The target is the UPF0301 protein GQN54_12550 from Flavobacteriales.

Target sequence: MELNPLNYSIKKLNALPLEKGRLLIAEPFMQDPHFKRSIVFICEHNSDGTVGLVINKTVGLQINEVLEDFPPFDAEVFLGGPVQAQRLFFIHKKGDLIPKSILVQGDIYWSGEFSILKELIQKGLITPNDIRFFLGYSGWEPEQIIGELKEESWLISPSSSELLFGETDPDDLWAAVLKEKGDQFAMMANFPEDPSFN

Starting minibinder sequence: MEEILDEKSGGDEELREYFELVLKEFERNGMDVDDPEDRKVLLKIIQYVKYFYENGVKLTEEDIKYIVKRTTKNARKWRRRKKQ

Modelled complex:
């Protein structure tokens, strides 16, 4: 029988509810320039709304190119979303060391006292594998995220430290995670991105 | 538009038939082939259909309708956000 890559239901695949610490995976046909082919890590999800960080789109700058007075540190900056795009946010595994860190899930935190973060980096107590930096964030009003899920705009998946801090090329991450949702996504994960491609 | 469909199908009659169905469904979904922004969406849909076809996928009429519906719906949604 012929393989049909379009034989799927995002509604059925989304067995997990949305909650902080989970990923939103952009559905294959999403055209929004901020979110197409994106993976969003959800930092907050409550009655006031939802806050997330796009983890797979780089700004193309190192942290020392974005910040003055920051200790030398080999870390890229990511584009977390369009909201407050000039402001720096971070996720990390050092909530036991950085005061005012907000627990997301497991040993993954977001935010915290920046002066202490800088001090710990100066002392070599935080390595690039412990932290990710973002310009801006992604925000949803409560009704907005509910509507987008009903319209099957996102697949929901667990996160992991490996996905957030690992060595997978950001440009490959969406395709890799989407393929894990089902074999039918393999072709769509490799969609051409440029109409003139052929 | 005929020139674009001819160019993208490269003389493949079955692929050209898929593109004609794409165009029909595109307009049924309220899109205007003469609008520059809508035309960009049409070309993206054609690219998706061509990609599936060239990789051996036998697309049904319902598959093409789904691709068109999802892509046009997402494009209109993005435009509403941008105008806010």
């Amino acid at each position: 029988m012929e393989l049909n890559p379009l034989n799927y239901s995002i509604k059925k695949l989304n067995a997990l509810p949305l909650e902080k610490g989970r990923l939103l995976i952009a559905e294959p046909f999403m055209q929004d320039p901020h979110f197409k082919r994106s993976i969003v890590f959800i930092c907050e999800h409550n009655s006031d709304g939802t806050v997330g960080l796009v983890i797979n789109k780089t700004v193309g700058l190192q942290i020392n190119e974005v910040l003055e007075d920051f200790p030398p540190f080999d870390a890229e900056v990511f584009l977390g979303g369009p909201v407050q795009a000039q402001r720096l946010f971070f996720i990390h595994k050092k909530g036991d060391l950085i005061p005012k860190s907000i627990l997301v899930q497991g040993d993954i935190y977001w935010s915290g006292e920046f002066s202490i973060l800088k001090e710990l980096i100066q002392k070599g107590l935080i390595t690039p594998n412990d932290i990710r930096f973002f310009l801006g964030y992604s925000g949803w009003e409560p009704e907005q995220i509910i509507g987008e899920l009903k319209e099957e705009s996102w697949l929901i998946s667990p996160s992991s430290s490996e996905l957030l801090f690992g060595e997978t090329d950001p440009d490959d991450l969406w395709a890799a995670v989407l393929k894990e949702k089902g074999d039918q996504f393999a072709m769509m994960a490799n969609f051409p991105e440029d109409p003139s491609f052929n | 538009m005929e020139e674009i469909l001819d160019e993208k199908s490269g003389g493949d009659e079955e692929l050209r038939e898929y593109f004609e169905l794409v165009l029909k469904e595109f307009e049924r979904n309220g899109m205007d082939v003469d609008d520059p922004e809508d035309r960009k969406v049409l070309l993206k849909i054609i690219q998706y259909v061509k990609y599936f076809y060239e990789n051996g996928v036998k697309l049904t009429e319902e598959d093409i309708k789904y691709i068109v519906k999802r892509t046009t719906k997402n494009a209109r949604k993005w435009r509403r956000r941008k105008k806010q």

All structures and binding outcomes described here are computational predictions, and none comes from an experiment.

## Trial 1: Y51K/F52Y

On binder helix 3, Tyr51 hydrogen-bonds to the backbone of target Met187 and lies against Met187, Phe191 and Pro192. Its neighbor Phe52 nestles among target Pro5, Leu6, Met187, Met188 and Phe191.

The mutant is predicted to bind much more weakly, so the starting design remains the baseline. Lys51 loses both interactions with Met187, and Tyr52 no longer reaches Met188. This hydrophobic patch probably tolerates added charge or polarity poorly.

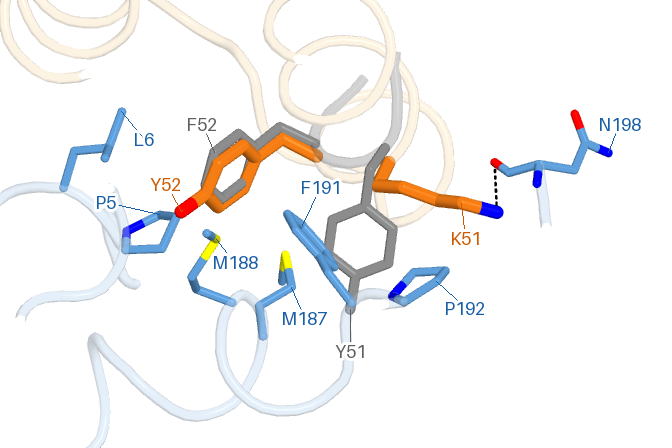
Y51K/F52Y, with old side chains in gray, new ones in orange and target residues, including Met187, Phe191 and Pro192, in blue. Here and below, any dashes link polar atoms that lie close in one sampled model; the text goes by what most predictions agree on, which may be fewer bonds.

## Trial 2: N55V/L59R

Binder Asn55, on helix 3, rests against target Met187, while Leu59 in the following loop only grazes target Leu6.

The pair is expected to reduce affinity sharply and is dropped. The complex cannot be modelled reliably, so no contacts are available to explain the loss.

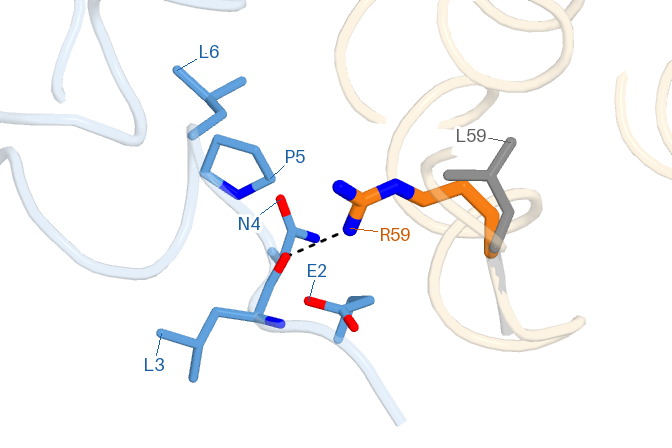
L59R beside the target segment from Glu2 to Leu6.

## Trial 3: F52W/N74L

Binder Phe52 occupies the hydrophobic patch. Asn74, on helix 4, hydrogen-bonds to target Glu27 and the Phe29 backbone, and touches Met30 and Gln31.

These mutations are predicted to be very harmful, and no trustworthy bound arrangement emerges. Tryptophan may be too bulky, and a leucine side chain cannot form hydrogen bonds, but both explanations are conjecture.

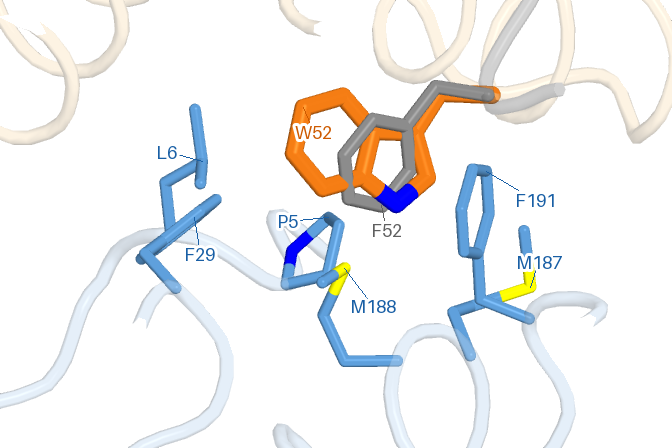
F52W with target Pro5, Leu6, Phe29, Met187, Met188 and Phe191.

## Trial 4: F52L/D63I

Binder Phe52 changes again, now with helix 4 residue Asp63, which hydrogen-bonds to target Asn4 and touches Leu6.

The combination is predicted to destabilize the complex greatly. Leu52 retains target Met187 and Phe191 but loses Pro5, Leu6 and Met188, while Ile63 touches only Pro5. Leucine seems too small to span the patch, though the lost bond to Asn4 may also matter.

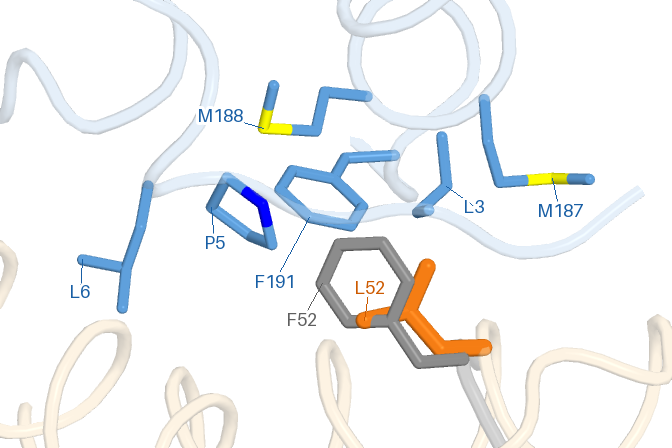
F52L among target Pro5, Leu6, Met187, Met188 and Phe191.

## Trial 5: L43M/K44N

On binder helix 3, Leu43 has no consistent partner, and Lys44 merely brushes target Gln31 and Pro192.

This variant is predicted to bind more tightly and becomes the baseline. Met43 meets target Phe197, and Asn44 hydrogen-bonds to target Gln31. Binder Ile46 also reaches Phe197, and binder Lys8 bonds to the backbone of target Ser196. Together these gains apparently outweigh lost hydrogen bonds to target Asn4 and Tyr8.

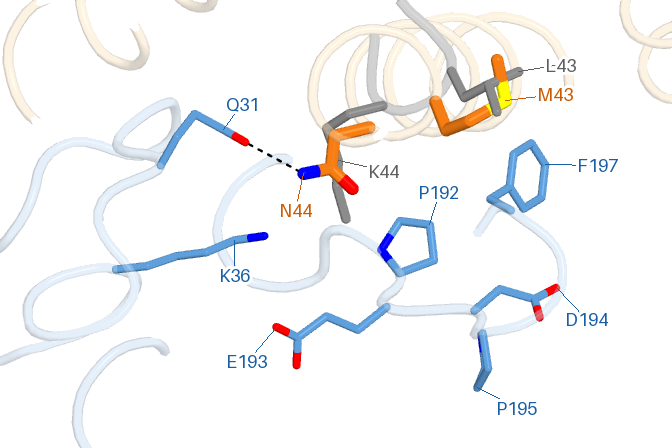
L43M/K44N near target Gln31, Pro192 and Phe197.

## Trial 6: K8F/I67V

Lys8, on binder helix 1, touches target Phe197 as well as bonding to Ser196. Ile67, on helix 4, sits against target Leu6 and Phe29.

The mutations are predicted to diminish binding and are not kept. Phe8 makes no lasting contact, whereas Val67 keeps both partners. Binder Ile46 also leaves Phe197, suggesting a looser hold on the target's C-terminal tail.

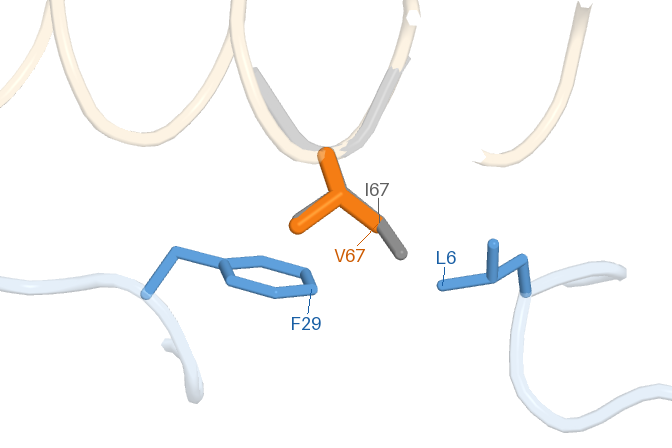
I67V next to target Leu6 and Phe29.

## Trial 7: M43K/Y48N

Binder Met43 contacts target Phe197. Further along helix 3, Tyr48 lies against target Phe29 and Phe191 and hydrogen-bonds to Gln31.

The change is expected to reduce affinity. Lys43 finds no stable partner, Asn48 keeps only Phe191, and binder Lys8 and Ile46 release the tail. The likely cost is lost nonpolar packing around the target's phenylalanines.

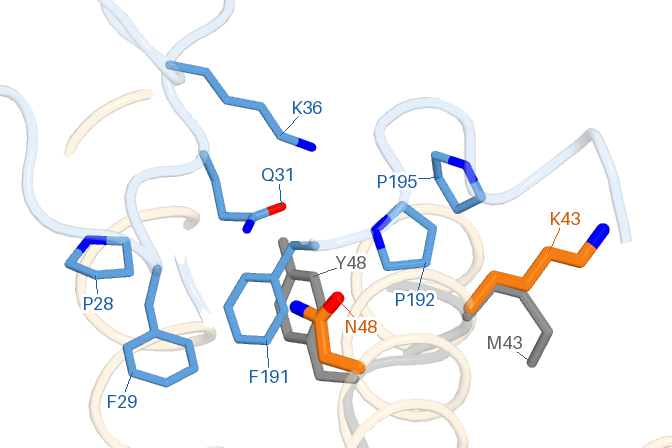
M43K/Y48N with target Phe29, Gln31, Phe191 and Pro195.

## Trial 8: K8F/Y48D

Binder Lys8 engages target Ser196 and Phe197, while binder Tyr48 links target Phe29, Gln31 and Phe191.

Binding is predicted to be far weaker. Phe8 touches Phe197 this time but lacks the Ser196 bond, and Asp48 contacts only Phe191. As with asparagine, a short polar side chain at 48 seems unable to replace the ring and its hydroxyl.

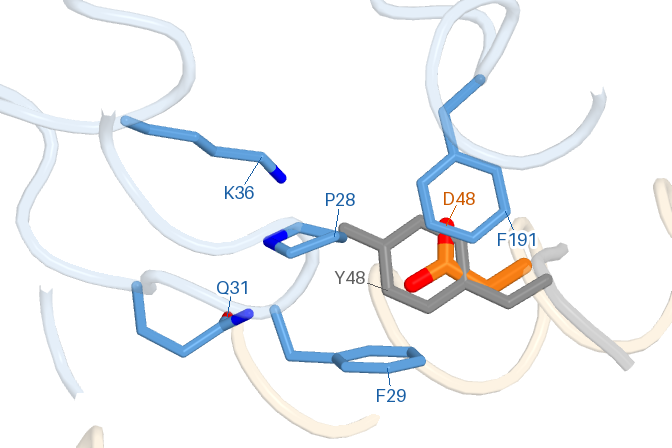
Y48D with target Pro28, Phe29, Gln31, Lys36 and Phe191.

## Trial 9: M43F/Y66F

In the baseline, binder Met43 leans on target Phe197, and Tyr66, on helix 4, leans on target Leu6.

The pair is predicted to be harmless but no real help, so the baseline stands. Phe43 touches target Phe197 and Asn198, and Phe66 keeps Leu6. These substitutions probably preserve the packing, and the Tyr66 hydroxyl had already lost its bond to target Tyr8.

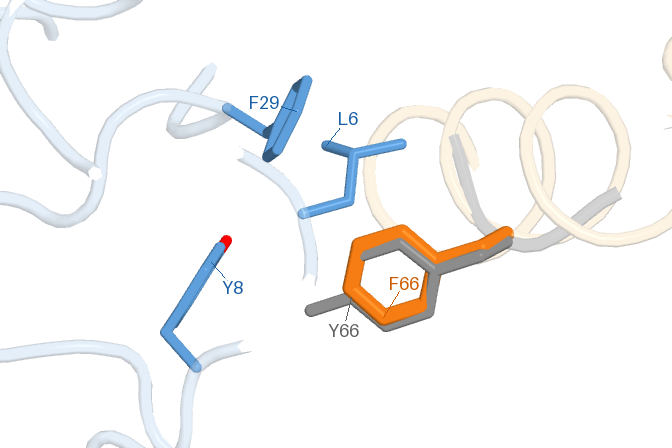
Y66F beside target Leu6, Tyr8 and Phe29.

## Trial 10: M43L/D63Y

Binder Met43, the partner of target Phe197, reverts to leucine. Binder Asp63, now touching only target Leu6, becomes tyrosine.

This is predicted to diminish binding severely. Tyr63 keeps Leu6 and hydrogen-bonds to target Asn4, but Leu43 only skims target Pro195. Binder Ile46 and Gln47 lose target Phe197 and Asp194, respectively. A loosened tail may be responsible, although the bulk of Tyr63 cannot be excluded.

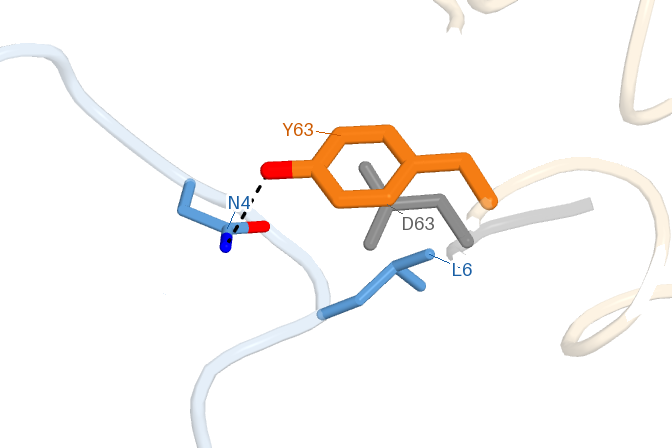
D63Y next to target Asn4 and Leu6.

## Trial 11: M43F/Y66L

Binder Met43 and Tyr66 again start from their contacts with target Phe197 and Leu6, respectively.

The mutations are expected to enhance affinity, and both enter the baseline. Phe43 retains Phe197, while Leu66 hardly reaches Leu6. Binder Asp63 regains its bond to target Asn4, and binder Arg70 trades a salt bridge with target Glu27 for a bond to the Leu6 backbone.

Only position 66 differs from trial 9, so leucine is favored over phenylalanine there when Phe43 is present. The benefit may be indirect, with a smaller side chain letting neighbors settle against the target's N-terminal segment.

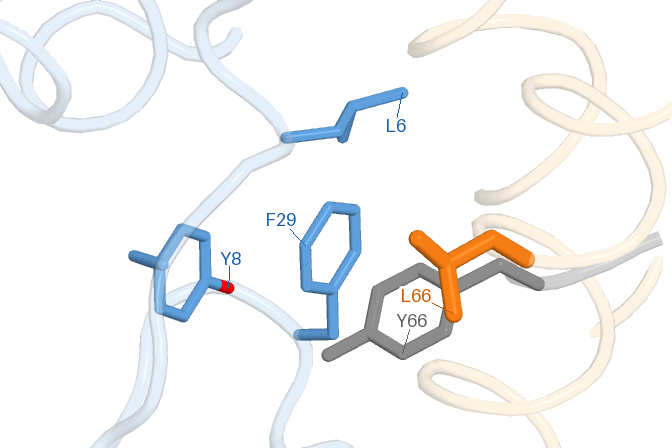
Y66L beside target Leu6, Tyr8 and Phe29.

## Trial 12: K8L/N74K

In this baseline, binder Lys8 touches target Phe197, and binder Asn74 has only glancing contact with target Glu151 and Ser153.

The variant is predicted to bind more weakly. Lys74 hydrogen-bonds to Ser153 and the Glu151 backbone and touches target Glu27 and Met30, but Leu8 disengages. Losing the Lys8 contact, or partly burying a charge at 74, may outweigh the new bonds.

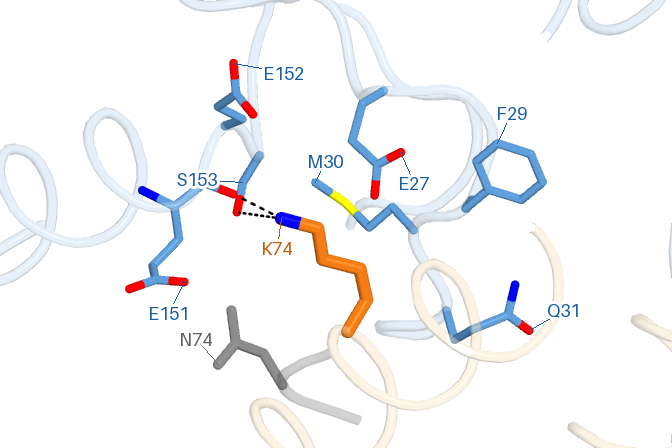
N74K among target Glu27, Met30, Glu151 and Ser153.

## Trial 13: I67R/N74K

The loosely engaged binder Asn74 now changes alongside Ile67, which packs against target Leu6 and Phe29.

The pair is predicted to destabilize the complex. Arg67 keeps both partners and bonds to the Leu6 backbone, and Lys74 forms a salt bridge with target Glu27. However, binder Tyr48 loses its bond to target Gln31, and binder Phe52 loses target Phe191. A charge in the hydrophobic patch may disturb these aromatics, though Lys74, shared with trial 12, could also contribute.

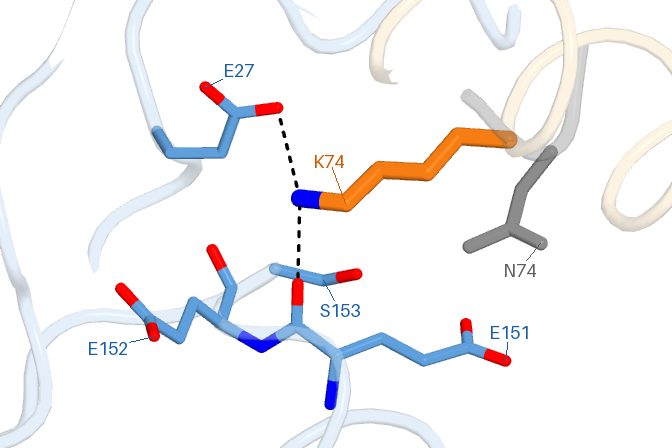
N74K with target Glu27, Glu151, Glu152 and Ser153.

## Trial 14: N44L/K73R

Binder Asn44 hydrogen-bonds to target Gln31, and Lys73, on helix 4, bonds to the backbone of target Glu151.

Replacing them is predicted to be strongly harmful. Leu44 scarcely meets target Gln31 and Pro192, Arg73 has no persistent contact, and binder Phe43 leaves target Phe197. The lost hydrogen bonds are a plausible cause, but their shares cannot be separated.

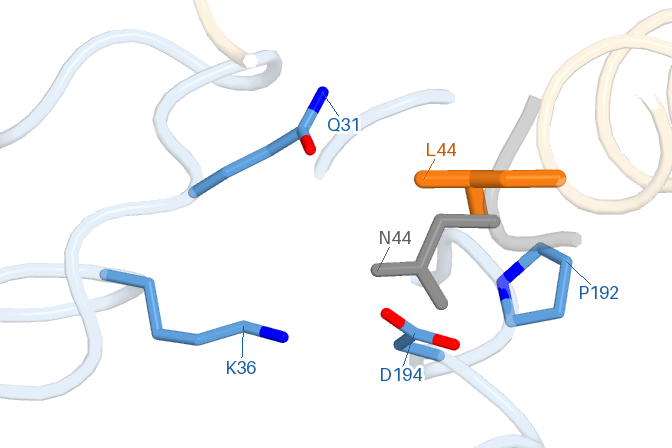
N44L near target Gln31, Lys36, Pro192 and Asp194.

## Trial 15: N74Q/K77V

Binder Asn74 barely reaches target Glu151 and Ser153. Lys77, a turn further along helix 4, forms a salt bridge with Glu151.

The mutations are predicted to boost binding and are kept. Gln74 hydrogen-bonds to Ser153 and the Glu151 backbone and fits against target Glu27, Phe29 and Met30. Val77 rests on target Glu148 and Glu151, and binder Lys73 gains a salt bridge with target Glu152. Glutamine may offer reach like lysine's without the charge, although Val77 could share the credit.

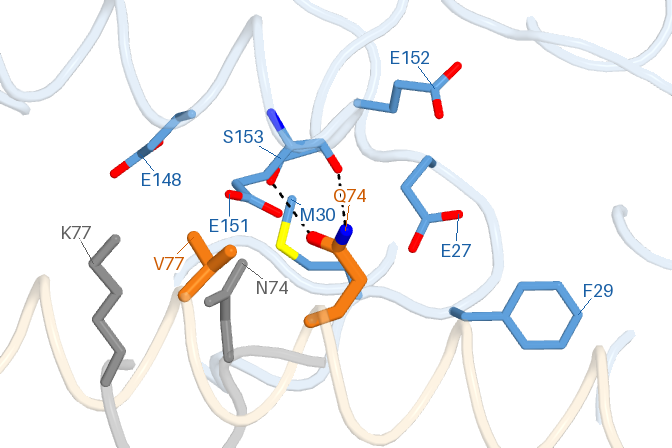
N74Q/K77V with target Glu27, Phe29, Met30, Glu148, Glu151 and Ser153.

## What the target favors

The best design carries L43F/K44N/Y66L/N74Q/K77V. It is predicted to bind far more tightly than the starting design, and its interface is modelled with confidence.

Final sequence: MEEILDEKSGGDEELREYFELVLKEFERNGMDVDDPEDRKVLFNIIQYVKYFYENGVKLTEEDIKLIVKRTTKQARVWRRRKKQ

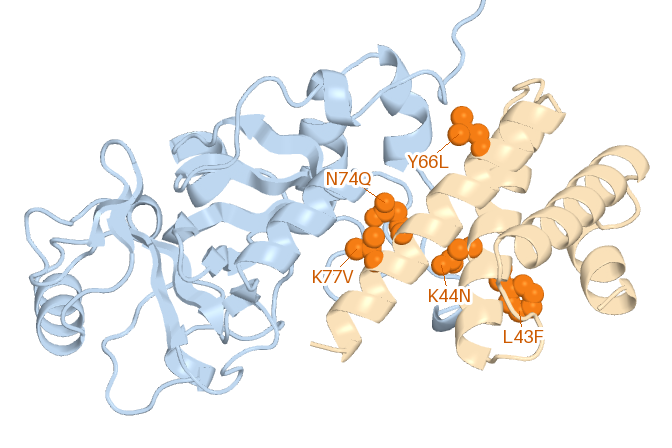
The final complex, with the target in pale blue, the binder in pale orange and side chains that differ from the start as orange spheres.

The predictions favor a hydrophobic center in which binder Tyr48, Tyr51, Phe52 and Ile67 cover target Leu6, Phe29, Met187 and Phe191, with both tyrosines also making hydrogen bonds. Around it, they favor neutral amides: Asn44 for target Gln31, and Gln74, paired with Val77, for target Glu151 and Ser153. Binder Asp63 and Arg70 bond to the target's N-terminal segment, while binder Lys73, Arg80 and Arg81 meet acidic side chains.

Position 66 does better with leucine than phenylalanine. Position 43 does well with methionine or phenylalanine, although Phe43 is not among the final design's steady contacts.

Because the mutations come in pairs, most single-position lessons are tentative. The predictions argue against shrinking or charging the central aromatics, replacing Phe52 or Lys8, removing the amide at 44, and placing a positive charge at 67 or 74.